Nanobody design against a HEPN domain-containing protein

The target is a HEPN domain-containing protein from Bacteroidales.

Target sequence: MMKTKAIGNLDVAGALINKQEENSCTASIHCSYYAVLQYMKYTLAHTDKEPLTYEEQDEQSKGKSSHEYIIVQIKQRIDRPKAAQEFVQTLRELKDMRIDADYSSRQFTVEESLECKQQAEGLIAKLKTYFGNL

Starting nanobody, numbered sequentially along the chain: QVQLQESGGGLVQAGGSLRLSCTTSGFTFSDASLSWFRQAPGEEREFVGRIYRSGSITRYADSVKGRFTISRDNAKNTFYLQMNSLKTEDTAVYYCAALDFDSPKEYWGQGTQVTVSS

This is the structural model for those sequences.
């Protein structure tokens, strides 16, 4: 379910960008980021590297800290420190773009939205590499 | 209480340079993205650029790319807009804005006038 939701969010991001309208492009940033978040949650629940059930993940405190908890748990399970740092830096940049898209007074262009979707696809590909093609 | 205060606006000749500052208080500066917008008389407010909390990511409107640079100084709770190669079309009131990622809300300064004469 979580994996299917993540893939579905990425598909919706593509559909929104294809409309080539600023409001749709801005909305797609939300979908691109949440695809990665959901894929990370799926990864933590199914990895053999100290798995965390969805219930254990949900026991994390207050909502704004729950995304950071998931990011830290993924980081700790990536074996190479430089790779872990690069993954998390890219992910936090995408998270910041999502917050910008959701709360700022500006719109995203088609080009910016495609870049965010490509970053999301790259992060998911890296999760598959680091965690055995889950 | 969140406060943003712009400074450094003024009159400058075309081709000149000007540096705007935005001093902030009332939120965790390191948890914010910081933006500049501008509004010319009779025009809608226009996005100029944004610097994200890492400081390594910036985004600029096409009309200012290569001429304007945003930076931040976390020790002083201040961010800057360096404007080079100014054009008369850059004449506007410039606003700083902060988006606090800890409690997502966008806060605005009162603006500073920049006037570019030919």
């Amino acid at each position: 379910m979580m994996k299917t939701k993540a893939i579905g969010n990425l598909d919706v991001a593509g559909a929104l960008i294809n409309k080539q309208e600023e409001n749709s492009c801005t909305a797609s940033i939300h979908c691109s980021y949440y695809a990665v978040l959901q894929y990370m949650k799926y990864t933590l629940a199914h990895t053999d590297k100290e798995p965390l059930t969805y219930e254990e993940q949900d026991e994390q405190s207050k909502g704004k800290s729950s995304h950071e908890y998931i990011i830290v748990q993924i980081k700790q399970r990536i074996d190479r420190p430089k790779a872990a740092q690069e993954f998390v830096q890219t992910l936090r940049e995408l998270k910041d773009m999502r917050i910008d898209a959701d709360y700022s007074s500006r719109q995203f262009t088609v080009e910016e939205s495609l870049e965010c979707k490509q970053q999301a696809e790259g992060l998911i590909a890296k999760l598959k590499t680091y965690f055995g093609n889950l | 209480q969140v406060q943003l205060q712009e400074s450094g606006g003024g009159l400058v000749q075309a081709g000149g340079s000007l540096r705007l500052s935005c001093t902030t208080s009332g939120f965790t500066f390191s948890d914010a993205s910081l933006s500049w917008f501008r509004q010319a008389p009779g025009e809608e407010r226009e996005f100029v650029g944004r610097i994200y909390r890492s400081g390594s990511i910036t985004r600029y409107a096409d009309s200012v790319k290569g001429r304007f640079t945003i930076s931040r100084d976390n020790a002083k709770n201040t961010f800057y807009l360096q404007m080079n190669s100014l054009k008369t079309e850059d004449t506007a009131v410039y606003y700083c804005a902060a988006l606090d990622f800890d409690s997502p809300k966008e806060y605005w300064g009162q603006g500073t006038q920049v006037t570019v004469s030919s």

All structures and binding outcomes here are computed predictions, not measurements.

What does L99Y do to the starting design? The binder's L99, in the CDR3 loop, rests against target I99.

Result: The variant ranks worse and cannot be placed reliably on the target. Tyrosine may be too bulky for the space leucine occupies. The starting design remains the template, the best design so far, on which the next step builds.

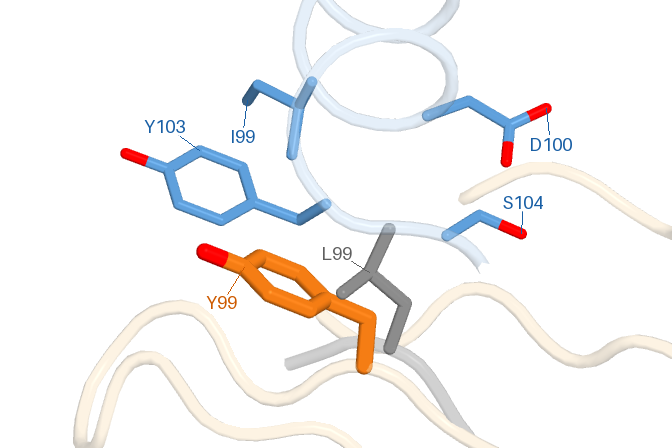
L99Y laid onto the template's pose, with the old side chain gray, the new one orange, and target I99, D100, Y103 and S104 blue. Dashes in these pictures mark polar contacts in a single prediction; the text goes by what most predictions agree on, which may be fewer bonds.

How does E106D fare? The binder's E106, also in CDR3, lies against target S104 and hydrogen bonds to both S104 and S105, including the backbone of S105.

Result: The replacement is expected to reduce affinity, and the template stays. The binding pose is uncertain, but aspartate keeps the charge while being one carbon shorter, which suggests that reaching the serine loop matters.

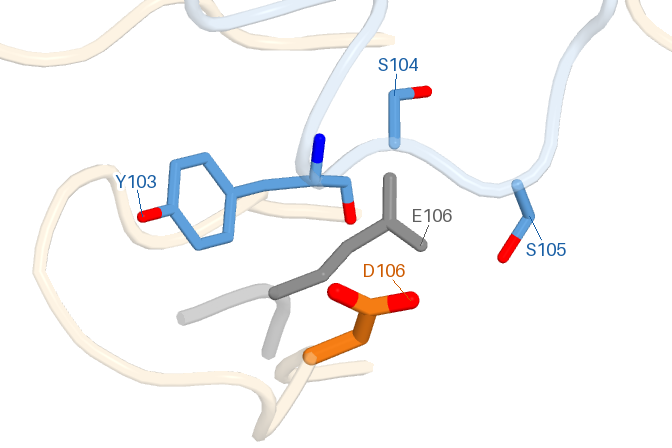
E106D overlaid on the template's pose beside target Y103, S104 and S105.

What happens with F101Y, which adds a hydroxyl to a CDR3 ring? The binder's F101 sits against D96 and I99 on a target helix.

Result: This design ranks better and becomes the template. Y101 keeps both contacts and adds a hydrogen bond to target D100. That bond may explain the gain, since a carboxylate is a good acceptor for a hydroxyl.

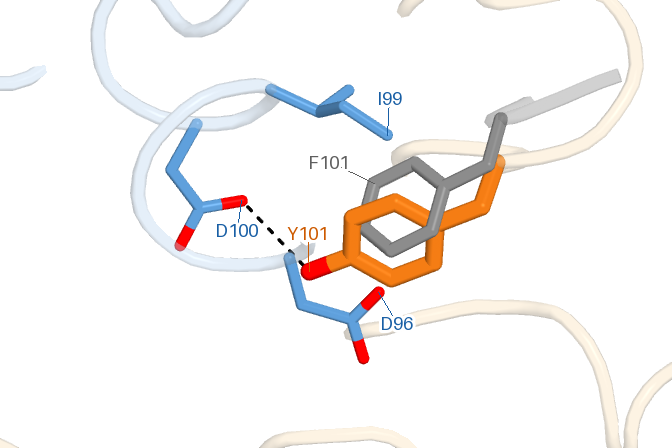
F101Y with target D96, I99 and D100.

What about E106L? This step puts a nonpolar side chain in place of the binder glutamate that hydrogen bonds to target S104 and S105.

Result: The variant is predicted to bind far more weakly and is dropped. No dependable pose emerges. A leucine side chain cannot form hydrogen bonds, so it probably leaves the serines without a partner.

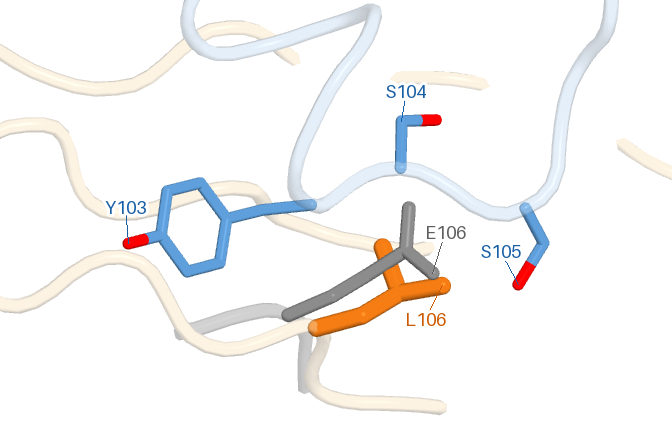
E106L laid onto the template's pose near target Y103, S104 and S105.

How does the CDR2 loop respond to R50K+R53Q? The binder's R50 contacts target D100 and forms a salt bridge with it, hydrogen bonds to S104, and lies near the target's R106, another positive charge. The binder's R53 forms a salt bridge with target D96.

Result: The pair is inferior by the score, with an unresolved binding mode, and is not kept. Lysine preserves a positive charge while glutamine removes one, so losing the D96 salt bridge is a plausible cause, though this step cannot separate the two replacements.

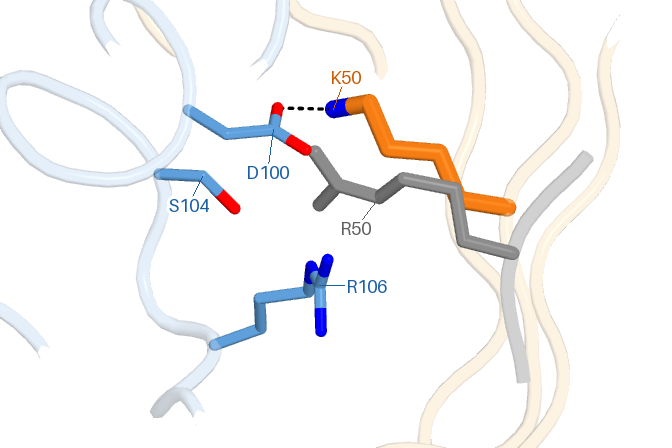
R50K with target D100, S104 and R106.

What does R53A do by itself? It trims the binder arginine that pairs with target D96 down to a methyl group.

Result: It ranks worse, leaving the template unchanged. The modelled complex is too uncertain to read, but alanine has neither the charge nor the length to pair with D96, which probably accounts for the loss.

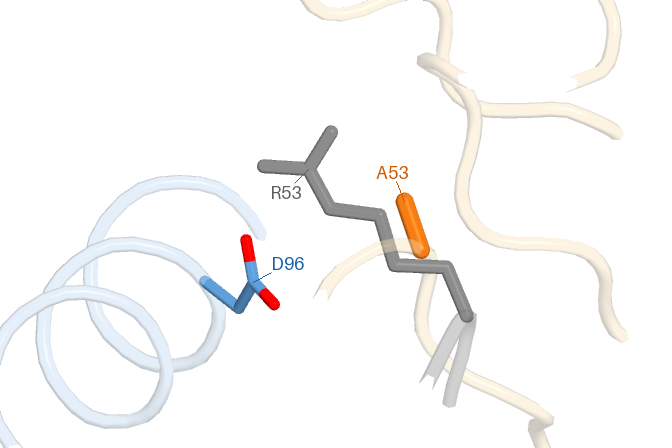
R53A with target D96.

Does S54N make a difference? The binder's S54, in CDR2, only grazes target E93.

Result: The two designs rank about the same, so the template keeps its serine. N54 likewise just brushes E93, suggesting that neither small polar residue contributes much at this edge of the interface.

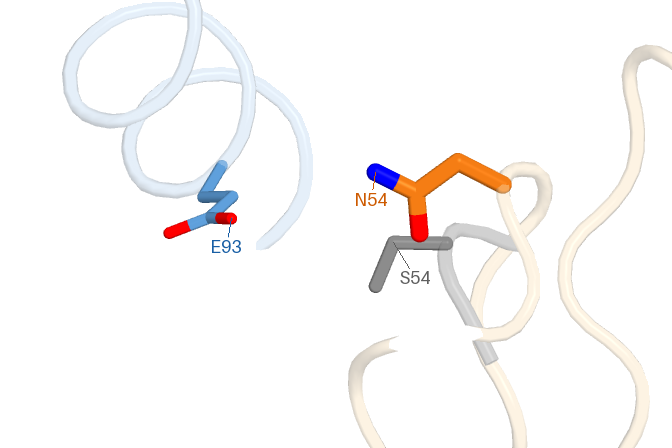
S54N with target E93.

What comes of R53I+L99F? In the template, R53 makes its salt bridge with target D96, and L99 nestles against target I99 and D100.

Result: Predicted binding is far weaker, and neither replacement is carried forward. There is no trustworthy pose to inspect. The lost charge and the larger ring could both contribute, in line with the earlier single replacements at these positions.

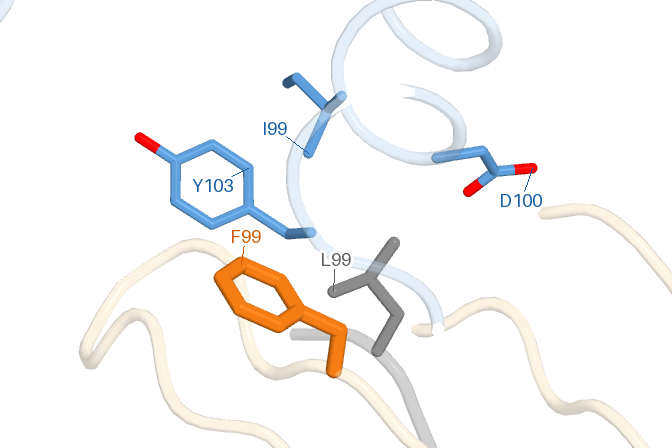
L99F superimposed on the template's pose with target I99, D100 and Y103.

How does L99Y behave now that the template carries Y101? The leucine it replaces touches target I99 and D100.

Result: It ranks far worse and is set aside, again without a clear placement on the target. Tyrosine has now lost in two backgrounds, which points to a poor local fit for its long, rigid ring.

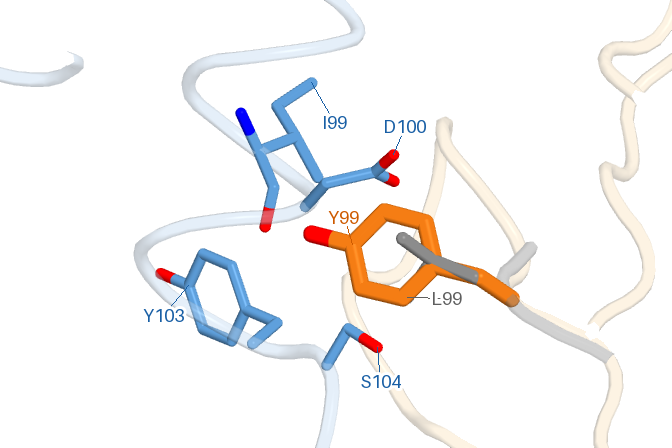
L99Y laid onto the template's pose among target I99, D100, Y103 and S104.

What is the effect of S56H+L99F? The binder's S56, in CDR2, makes only glancing contact with target E93, while L99 presses on target I99 and D100.

Result: The combination is expected to reduce affinity sharply, so the template stands. Its pose is unsettled. Suspicion falls on the ring at binder position 99, given the other aromatic replacements there, but a cost from the histidine cannot be excluded.

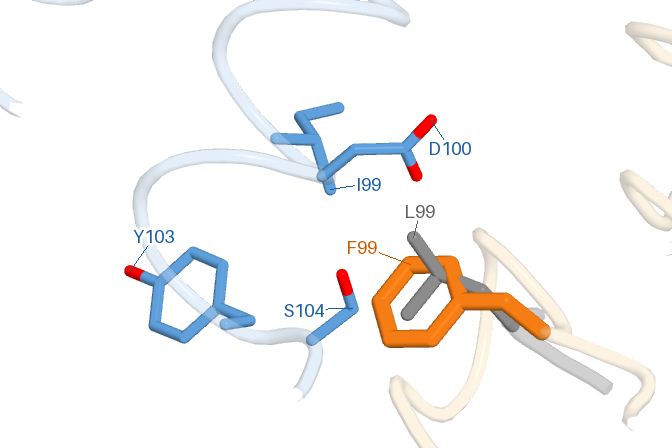
L99F with target I99, D100, Y103 and S104.

How does CDR3 take L99H+Y101P? The binder's L99 contacts target I99 and D100, while its Y101 lies against target D96 and I99 and hydrogen bonds to D100.

Result: This variant is far inferior by the score, yields no convincing complex, and is discarded. Histidine puts a polar ring where leucine was, and proline removes the tyrosine side chain while constraining the backbone. Either could disturb how the loop meets the helix.

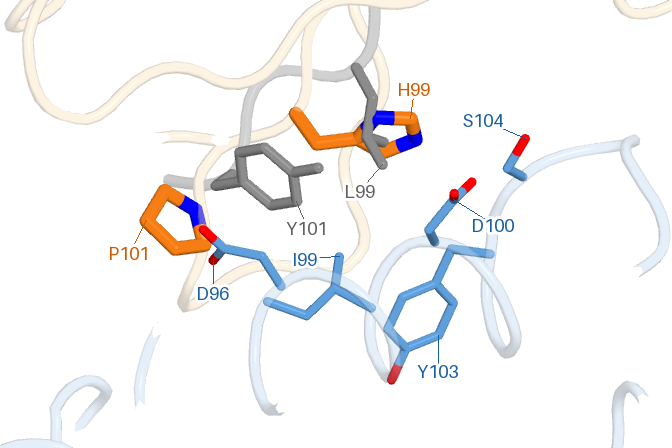
L99H+Y101P with target D96, I99, D100, Y103 and S104.

Where does E106I land? A branched hydrocarbon takes the place of the binder glutamate that engages target S104 and S105.

Result: It ranks far worse, and the template retains E106. The binding geometry is doubtful, but the parallel with leucine suggests that hydrophobic bulk cannot substitute for hydrogen bonds to this loop.

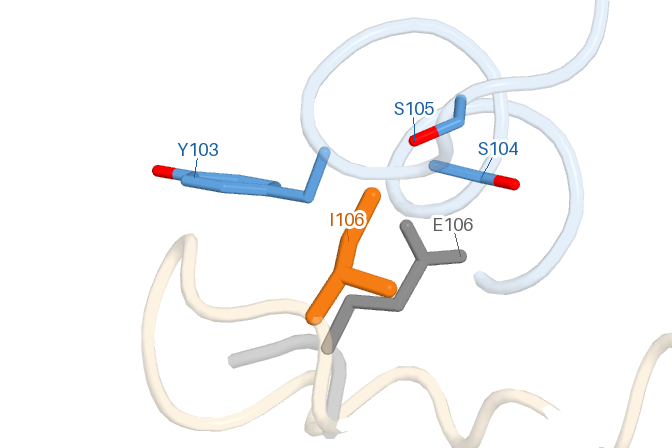
E106I overlaid on the template's pose beside target Y103, S104 and S105.

What follows from R50Y? The binder's R50 pairs with target D100 and hydrogen bonds to S104, close to the positive charge of target R106.

Result: The design is predicted to bind much more weakly and goes no further. No reliable pose is found. Tyrosine would remove any repulsion from R106, but giving up the salt bridge and accommodating a ring probably cost more.

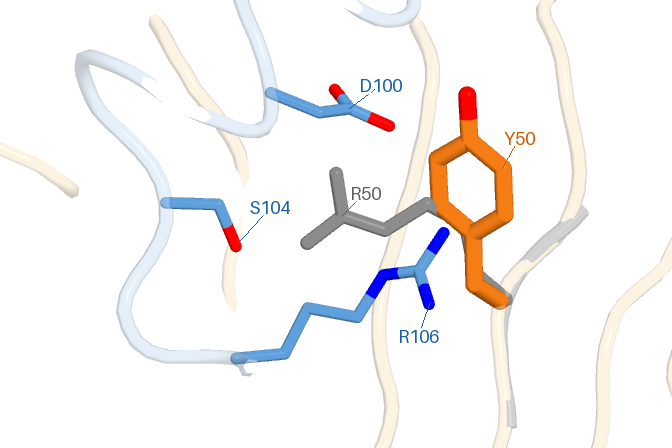
R50Y laid onto the template's pose with target D100, S104 and R106.

And L34F+R50K? The binder's L34, in CDR1, has no consistent contact with the target. Its R50 has the salt bridge to target D100, the hydrogen bond to S104 and the close approach to R106.

Result: The pair ranks far better and becomes the template, with Y101 retained. K50 still touches target D100 and keeps the salt bridge, while both the S104 hydrogen bond and the close approach to R106 disappear. The binder's L99 also gains contact with target Y103. Lysine may supply the useful charge with less repulsion, and F34 may adjust the loops from within the fold. Neither replacement is tested alone, so the credit belongs to the pair.

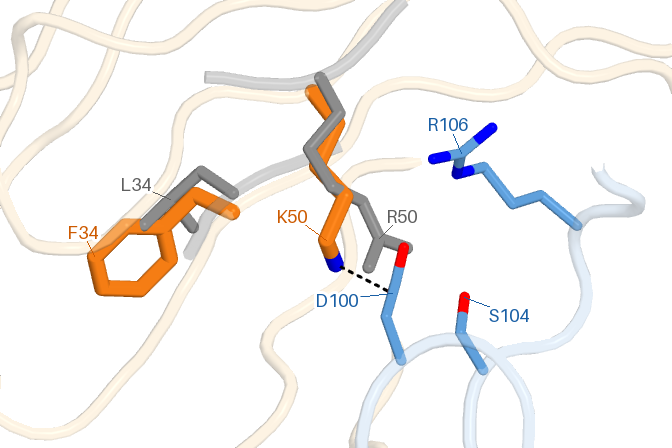
L34F+R50K with target D100, S104 and R106.

What does R53Q do alone on this template? The binder's R53 still forms its salt bridge with target D96.

Result: Affinity is expected to fall, so R53 stays. Q53 hardly reaches D96. The binder's Y52 picks up contact with that aspartate, but L99 loses touch with target D100, as does framework residue W108 with target S105. A neutral amide seems unable to stand in for the charged pairing.

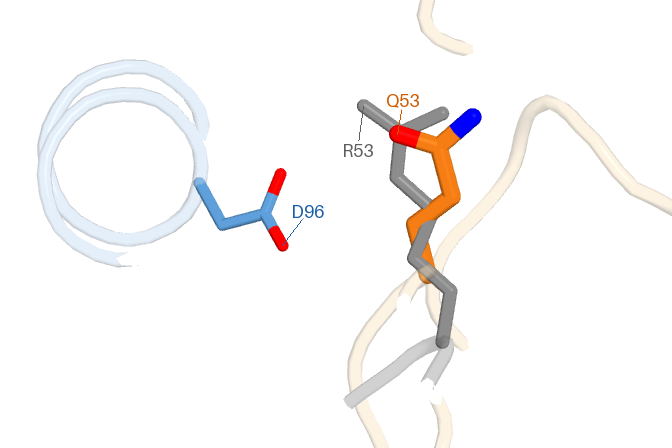
R53Q with target D96.

How does Y101L compare? In the current template, Y101 rests on target D96 and I99, though its earlier hydrogen bond to D100 is no longer seen.

Result: The variant is superior by the score and is the new template. L101 touches target I99 but not D96. Binder Y52 gains contact with D96, and binder P104 with I99. Binder R59 no longer sits near the like charge of target R106, while E106 loses its hydrogen bond to target S104. With the tyrosine hydroxyl no longer engaging D100, a smaller hydrophobic side chain may let neighbouring residues settle closer to the helix.

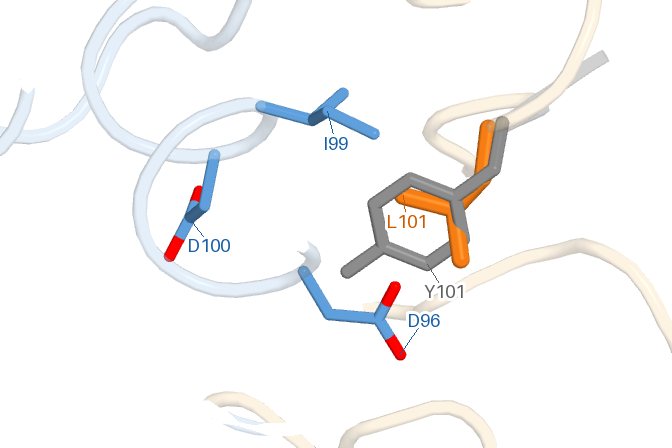
Y101L with target D96, I99 and D100.

What does R53K+E106Y bring? The binder's R53 pairs with target D96, and its E106 lies against target S104 and hydrogen bonds to S105, backbone included.

Result: The design ranks far worse and is not adopted. The binder shifts on the target. K53 has no lasting contact, and Y106 still touches target S104 but hydrogen bonds to D100 instead of S105. Binder S33 and K50 now engage target D96, and the backbone of binder R45 hydrogen bonds to target S105. Meanwhile, binder F37 loses target R106, and Y52 loses both its contact with target M97 and its hydrogen bond to D100. The new contacts apparently do not repay those lost, though either replacement could be driving the shift.

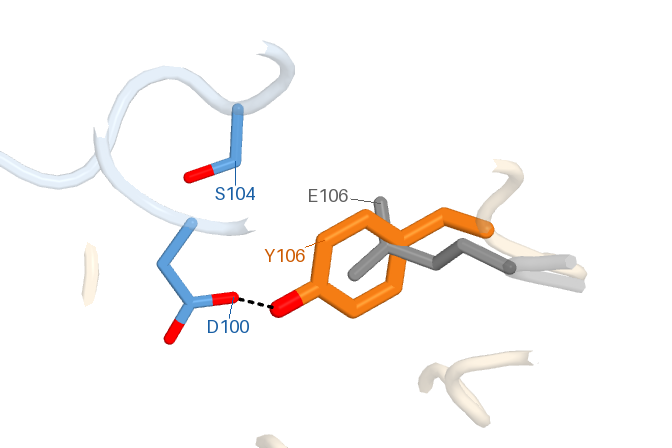
E106Y with target D100 and S104, showing the previous binder laid onto the new pose.

The best design overall is L34F+R50K+F101L relative to the starting nanobody, and it is predicted to bind far more tightly than that design.

Final sequence: QVQLQESGGGLVQAGGSLRLSCTTSGFTFSDASFSWFRQAPGEEREFVGKIYRSGSITRYADSVKGRFTISRDNAKNTFYLQMNSLKTEDTAVYYCAALDLDSPKEYWGQGTQVTVSS

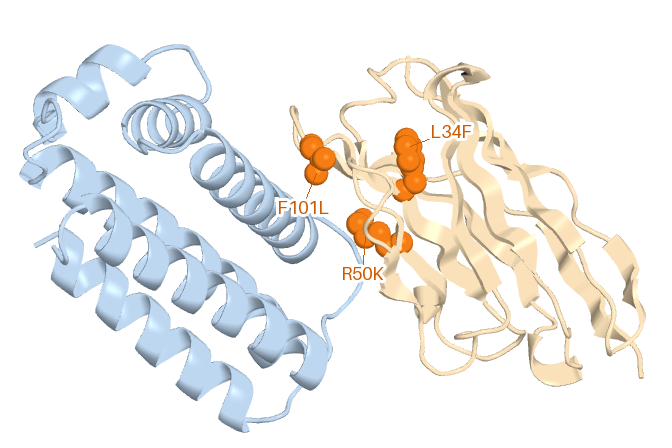
The whole final complex, with the target pale blue, the binder pale orange, and the side chains changed by L34F+R50K+F101L as orange spheres.

So what does this target want from a binder? The predictions favor positive side chains opposite its acidic helical residues: binder K50 with target D100, R53 with D96, and R59 with E112 and E115. Lysine at position 50 is favored together with F34, which lies outside the contact surface. At position 53, every design that gives up arginine ranks lower.

Around the target's I99 and Y103, the predictions favor compact nonpolar side chains, supplied by the binder's L99, L101 and P104. The target's serine loop, S104 and S105, is best served by glutamate at binder position 106, probably because it combines reach with the ability to accept hydrogen bonds.

Other binder residues support the modelled interface, although no step tests them. Y52 lies across target D96, M97 and D100 and hydrogen bonds to D100 and R106, and I57 covers target E93 and M97. Among the framework aromatics, F37 and F47 meet target R106, while F37 and W108 meet target S105.

In the binder, the predictions argue against aromatic rings at position 99, tyrosine at 50, neutral residues at 53, and shorter or hydrophobic side chains at 106.